# Side-chain changes in a minibinder against a Priestia helix-turn-helix protein

The target is a helix-turn-helix domain-containing protein from Priestia.

Target sequence: MPRPSNKRSKLGRFLEKHGYNRKQLGDMANLNRSTVTRLYNDSSYMPSGSTISKVMKALRKLDPSLKAEDFFDV

Starting binder sequence: HDFSRLSPAERRRIFRMARESVLFVLGLVRSNPKAPPRFLRRADRIERELRRLPETSDPELPLALARRAKALNAEANRAAERQ

Computed backbone of the complex, before any changes:
Amino acid sequence: MPRPSNKRSKLGRFLEKHGYNRKQLGDMANLNRSTVTRLYNDSSYMPSGSTISKVMKALRKLDPSLKAEDFFDV
Amino acid sequence: HDFSRLSPAERRRIFRMARESVLFVLGLVRSNPKAPPRFLRRADRIERELRRLPETSDPELPLALARRAKALNAEANRAAERQ
Repeated sequence: MPRPSNKRSKLGRFLEKHGYNRKQLGDMANLNRSTVTRLYNDSSYMPSGSTISKVMKALRKLDPSLKAEDFFDV
Repeated sequence: HDFSRLSPAERRRIFRMARESVLFVLGLVRSNPKAPPRFLRRADRIERELRRLPETSDPELPLALARRAKALNAEANRAAERQ
């Protein structure tokens, strides 16, 4: 399977390591497909605070110790 | 992890967090419409094993099930992508 041409983000690498796909991120965080694709594949993307909050709420169900700065330049 | 040094209340809290994680990840497997049916049966097995554990069990037991659920989800996603 060919890899995306963009460099995978820290968030994307974390989710891949733990076996979650882009649709699952979107479902968990209530985000649309284009936002999810950017979150996964664009290491330079800095999403809105609302998007960061949605992602972190979902990720903390997997690991409550995760912080936004683990994945985003905040 | 050695949980024997924690209070019973702390061990139960960790157990419940691990149980929530298992059920959450199994939900991801079950909501994947492209996953072959064998993954649904494996998810059911993991949940049955989880439900047999009393809350007084060593929290490592549901944590191991959480790792199995996460591995199952990763495998189901790889199988779905090869379709």

All structures and outcomes here are computed predictions rather than measurements, and real binding may differ.

## Binder helix 1 and the target's helices

With F24T, the binder is predicted to bind much more tightly than the starting design. Binder Phe24, on helix 1, rests against target Met28, Lys61 and Leu62, whereas the smaller threonine only grazes them. Losing hydrophobic contact usually costs something, so one inference is that the ring crowds this spot and keeps the rest of the interface from settling. This design becomes the incumbent.

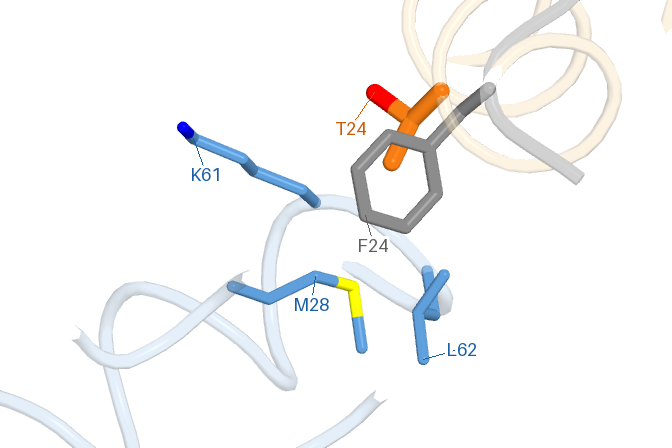
F24T beside target Met28, Lys61 and Leu62, with the old side chain in gray, the new one in orange and target residues in blue. In every panel, a dashed line is a polar contact in that particular model; the text follows the consensus of the predictions, so the two can differ.

Next comes E20Q, which is modelled as far looser than the incumbent. Glutamate and glutamine at binder position 20 both just brush target Lys61. Elsewhere, binder Thr24 comes to lean on Lys61, while binder Lys70 loses its hydrogen bond to the backbone of target Leu62. The negative charge may help position the binder against this lysine- and arginine-rich target even without close contact. Glu20 stays.

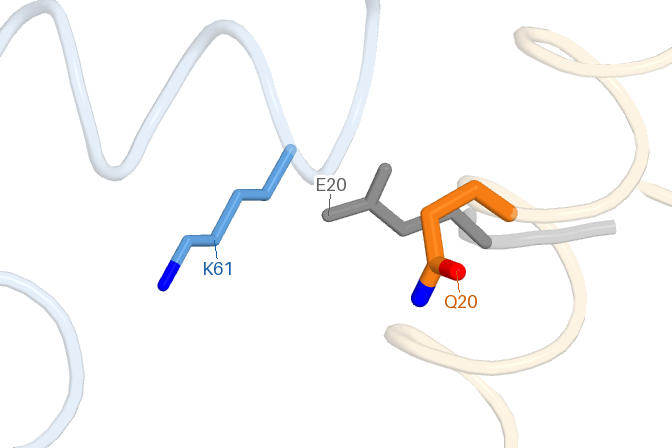
E20Q shown with target Lys61.

The L28M design is expected to bind about as well as the incumbent. Binder Leu28 sits against target Tyr20, Gln24 and Met28. Methionine keeps those neighbours and also reaches target Leu62, while binder Ala74 gains contact with target Gly19. Either aliphatic side chain seems to fit this patch, and the added contacts bring no clear advantage, so leucine is kept.

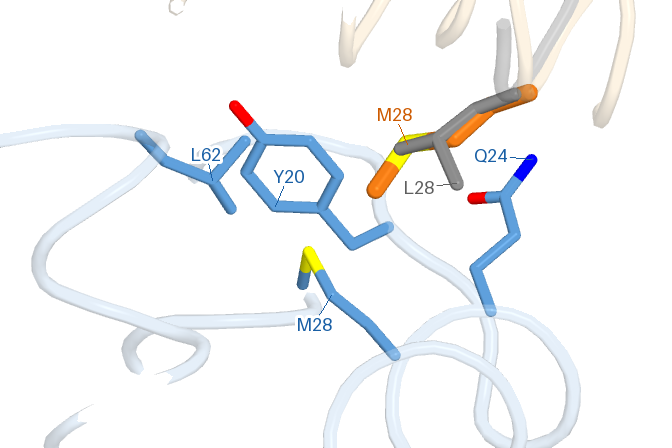
L28M among target Tyr20, Gln24, Met28 and Leu62.

## The target's loops at Gly19 and Pro64

With N77T, predicted binding is much weaker. Binder Asn77, on helix 3, hydrogen-bonds to the backbone of target Gly19 and to target Asn21 and Gln24. With threonine the binder cannot be placed reliably, so its new contacts are unknown. An amide can donate and accept hydrogen bonds through separate atoms, an arrangement that threonine's hydroxyl probably cannot reproduce. The change is dropped.

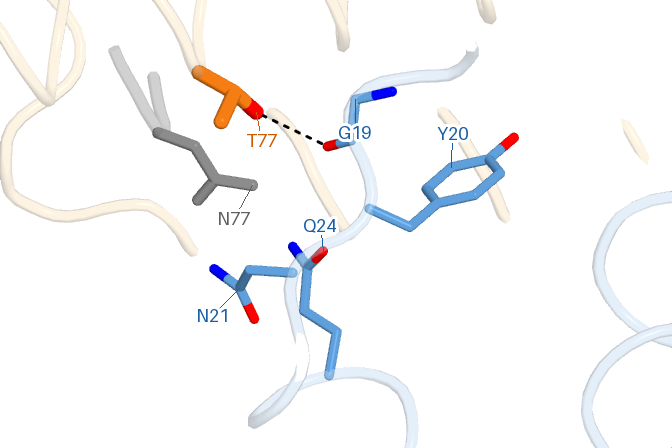
N77T with target Gly19, Tyr20, Asn21 and Gln24.

N77L, at the same position, is also computed to be far looser than the incumbent. Leucine is close to asparagine in size and branching, but its side chain cannot hydrogen-bond to target Gly19, Asn21 or Gln24. No trustworthy complex emerges, which suggests that filling the space is not enough here. Asn77 remains.

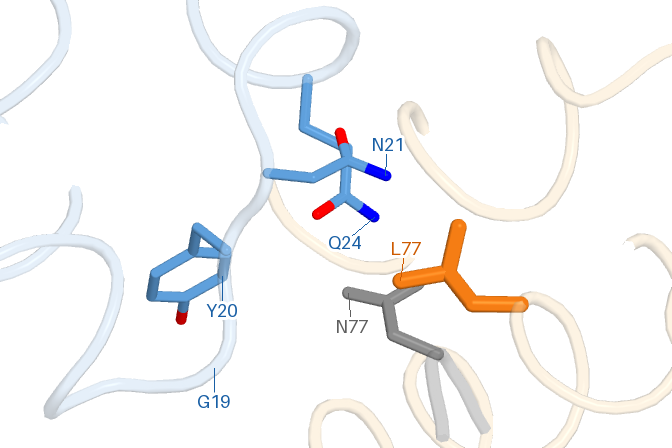
N77L with target Gly19, Tyr20, Asn21 and Gln24.

The M17Q change is expected to leave the binder better able to bind. Binder Met17, on helix 1, lies against target Pro64 in a loop, and glutamine does the same, so the contacts do not explain the gain. Possibly a polar tip on a side chain of similar length is more comfortable if the site is partly exposed to water. Gln17 joins Thr24 in the incumbent.

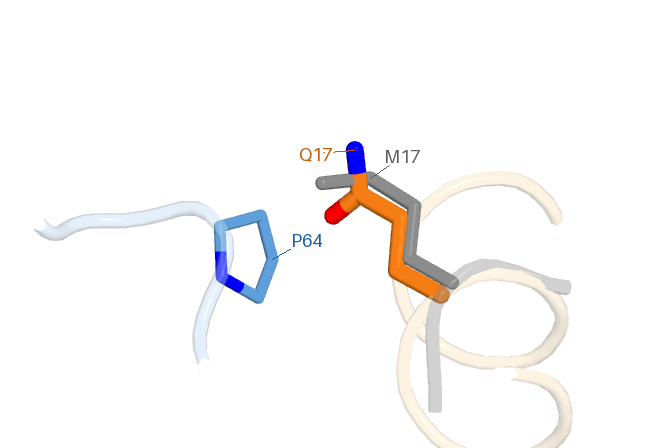
M17Q beside target Pro64.

## Along binder helix 3

With K70L, the binder is predicted to hold the target far less tightly. Binder Lys70 donates a hydrogen bond to the backbone of target Leu62, near the end of a helix, where exposed carbonyls often welcome a positive group. Leucine has neither the reach nor the amine, a plausible reason for the loss, although its complex is too uncertain to inspect. The incumbent stands.

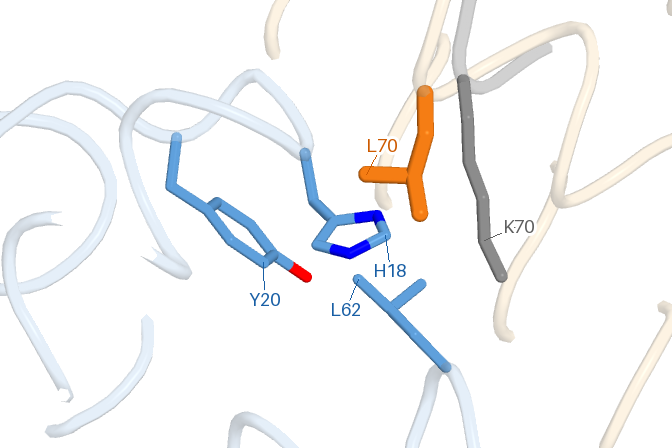
K70L with target His18, Tyr20 and Leu62.

N77H comes out much looser than the incumbent in the prediction. Histidine can both donate and accept hydrogen bonds, yet it gives no dependable binding arrangement. Its ring is bulkier than the amide of binder Asn77 and presumably cannot meet target Gly19, Asn21 and Gln24 with the same geometry. Polarity alone seems insufficient, and asparagine is retained.

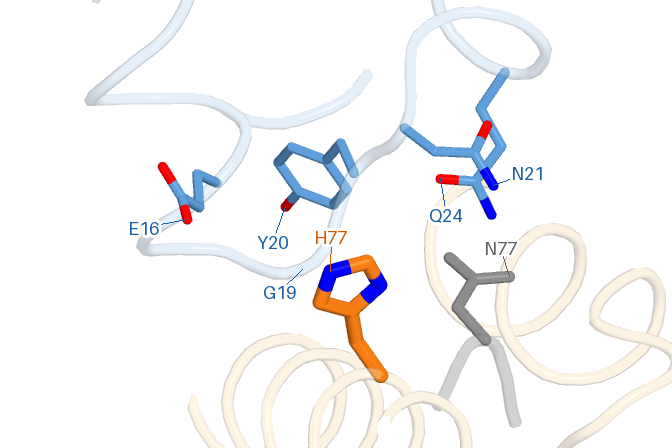
N77H with target Glu16, Gly19, Tyr20, Asn21 and Gln24.

The N73Y design is expected to be much less able to bind. Binder Asn73 hydrogen-bonds to target Gln24. Tyrosine also bonds there, and adds contact with target Tyr20 and a hydrogen bond to the backbone of target Asn21. On helix 1, binder Thr24 and Val25 now meet target Leu62, and the backbone of binder Leu28 bonds to target Gln24.

In exchange, binder Leu28 leaves target Tyr20, binder Lys70 loses its bond to target Leu62, and binder Asn77 loses its bond to target Asn21. The large ring appears to shift the interface, giving up interactions worth more than those it creates. Asn73 stays.

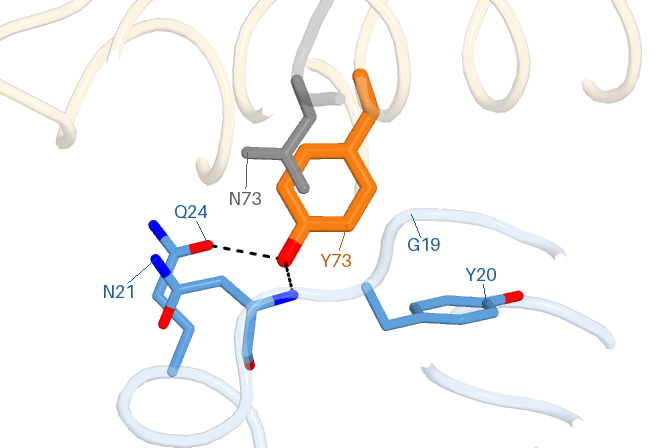
N73Y with target Gly19, Tyr20, Asn21 and Gln24.

With K70R, computed binding falls sharply. Arginine preserves both the positive charge and the hydrogen bond to the backbone of target Leu62, and binder Ser21 gains a bond to the backbone of target Lys61. Nothing in these contacts accounts for the drop, though the broad guanidinium group may fit less well than lysine's compact amine. Lysine is kept.

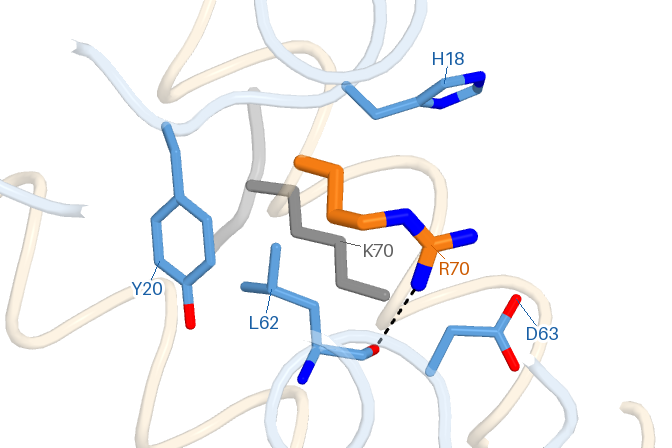
K70R with target His18, Tyr20, Leu62 and Asp63.

N77Q is modelled as far looser than the incumbent. Glutamine carries the same amide that binder Asn77 offers to target Gly19, Asn21 and Gln24, just one methylene farther out, but the prediction finds no convincing placement for this binder. Together with the threonine, leucine and histidine results, this implies that the site needs both the amide and its particular reach. The incumbent is unchanged.

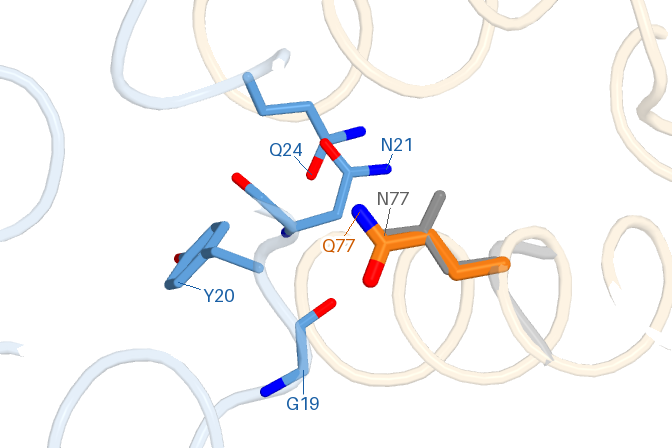
N77Q laid onto the earlier design's pose, with target Gly19, Tyr20, Asn21 and Gln24.

## The surface around target Leu62

The S21M change is expected to improve binding. In the incumbent, binder Ser21 on helix 1 hydrogen-bonds to the backbone of target Leu62. Methionine gives up that bond and instead lies across target Leu62 and Pro64. Covering these nonpolar residues is probably worth more than a serine hydrogen bond that has to compete with water. Met21 is carried forward with Gln17 and Thr24.

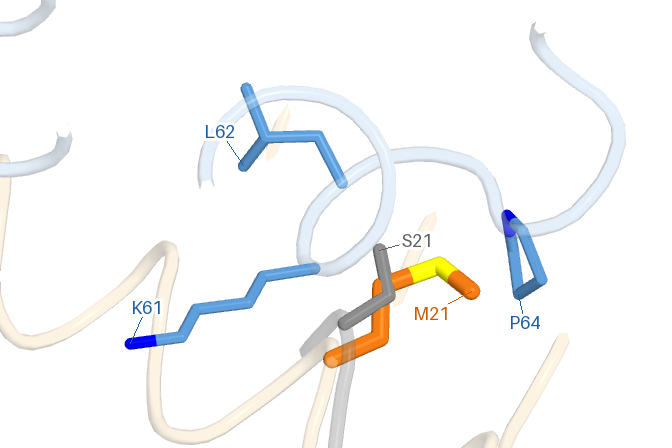
S21M beside target Lys61, Leu62 and Pro64.

With K70F, the binder is predicted to bind much more weakly. Phenylalanine removes the amine that links binder Lys70 to the backbone of target Leu62, and the binder's position becomes uncertain. As with leucine, hydrophobic bulk seems no substitute for lysine here, even though nonpolar contact with the same target residue appears to suit binder position 21. The change is set aside.

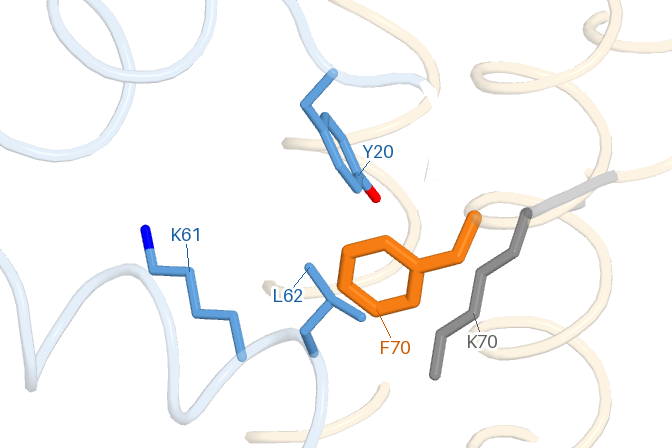
K70F with target Tyr20, Lys61 and Leu62.

M21L is computed to be looser than the incumbent. Leucine at binder position 21 still touches target Leu62 but loses Pro64, while binder Asn77 gains close contact with target Asn21. The shorter, branched side chain apparently cannot span the patch as methionine does, so reach seems to matter along with hydrophobicity. Met21 stays.

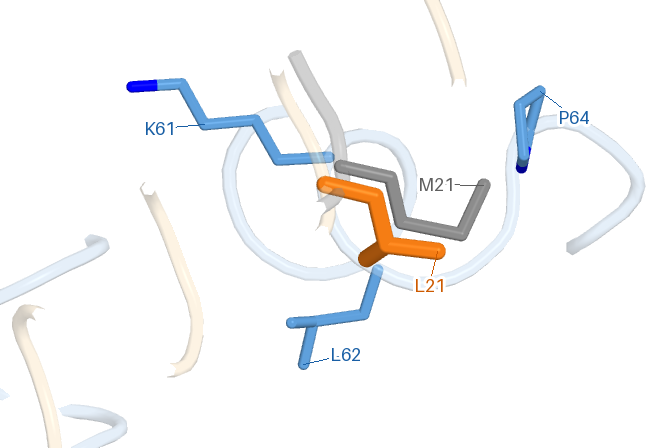
M21L beside target Lys61, Leu62 and Pro64.

The L28Y design is expected to bind far less well. Binder Leu28 nestles against target Tyr20, Gln24 and Met28, while the tyrosine version yields no reliable structure of the complex. Since methionine is tolerated here, the likely trouble is the wide, rigid ring or its hydroxyl, in a space that accepts more adaptable aliphatic chains. Leucine remains.

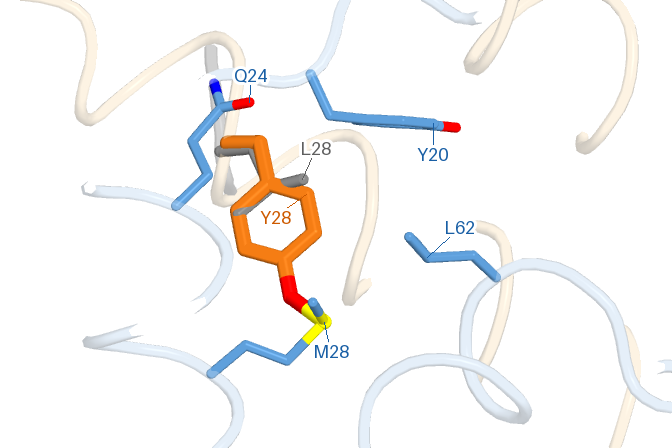
L28Y with target Tyr20, Gln24, Met28 and Leu62.

With M21E, modelled binding is weaker. Where binder Met21 covers target Leu62 and Pro64, glutamate only skims those residues and target Lys61. No salt bridge to that lysine appears, and a carboxylate is a poor partner for nonpolar surface. The lost packing is the probable cause, in keeping with the serine and leucine results. Methionine is retained.

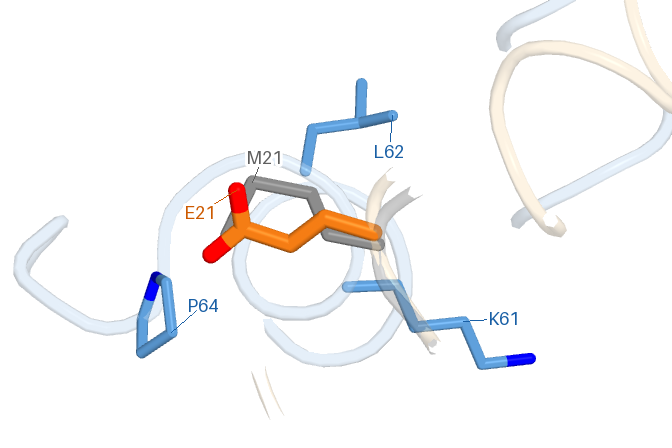
M21E beside target Lys61, Leu62 and Pro64.

K70R, now made with Met21 present, is again predicted to be far looser than the incumbent. This time arginine loses the hydrogen bond to the backbone of target Leu62 and makes only glancing contact with target His18 and Tyr20, while binder Asn77 settles against target Asn21. Arginine fares badly with or without that bond, which points toward its shape or bulk as the difficulty. Lys70 stays.

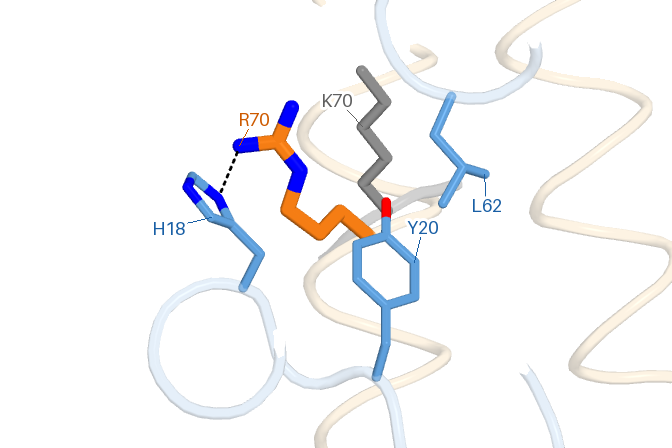
K70R with target His18, Tyr20 and Leu62.

## The whole interface

The best design overall is M17Q+S21M+F24T. It is predicted to bind far better than the starting design, and its interface is modelled with confidence.

Final sequence: HDFSRLSPAERRRIFRQAREMVLTVLGLVRSNPKAPPRFLRRADRIERELRRLPETSDPELPLALARRAKALNAEANRAAERQ

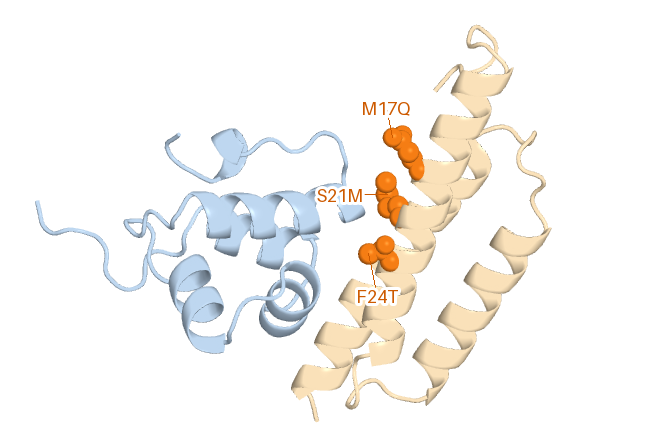
The whole final complex, with the target in pale blue, the binder in pale orange and the side chains of M17Q+S21M+F24T as orange spheres.

The predictions favor a binder that offers precisely placed polar groups from helix 3 and moderately sized nonpolar side chains from helix 1. On helix 3, Asn77 bonds to the target's Gly19 backbone, Asn21 and Gln24, Asn73 bonds to target Gln24, and Lys70 bonds to the target's Leu62 backbone. Every replacement tried at these positions is strongly disfavored, including the conservative N77Q and K70R, although only tyrosine is tested at 73.

On helix 1, the predictions favor methionine at 21, long enough to cover target Leu62 and Pro64, over serine, leucine or glutamate. Position 28 takes leucine or methionine against target Tyr20, Gln24 and Met28. Around these contacts, the binder does better with threonine than phenylalanine at 24, glutamine than methionine at 17, and glutamate than glutamine at 20.

The things to avoid are aromatic side chains at binder positions 24, 28, 70, 73 and 77, neutralizing Glu20, and any change that adds contact at the expense of the hydrogen bonds from helix 3.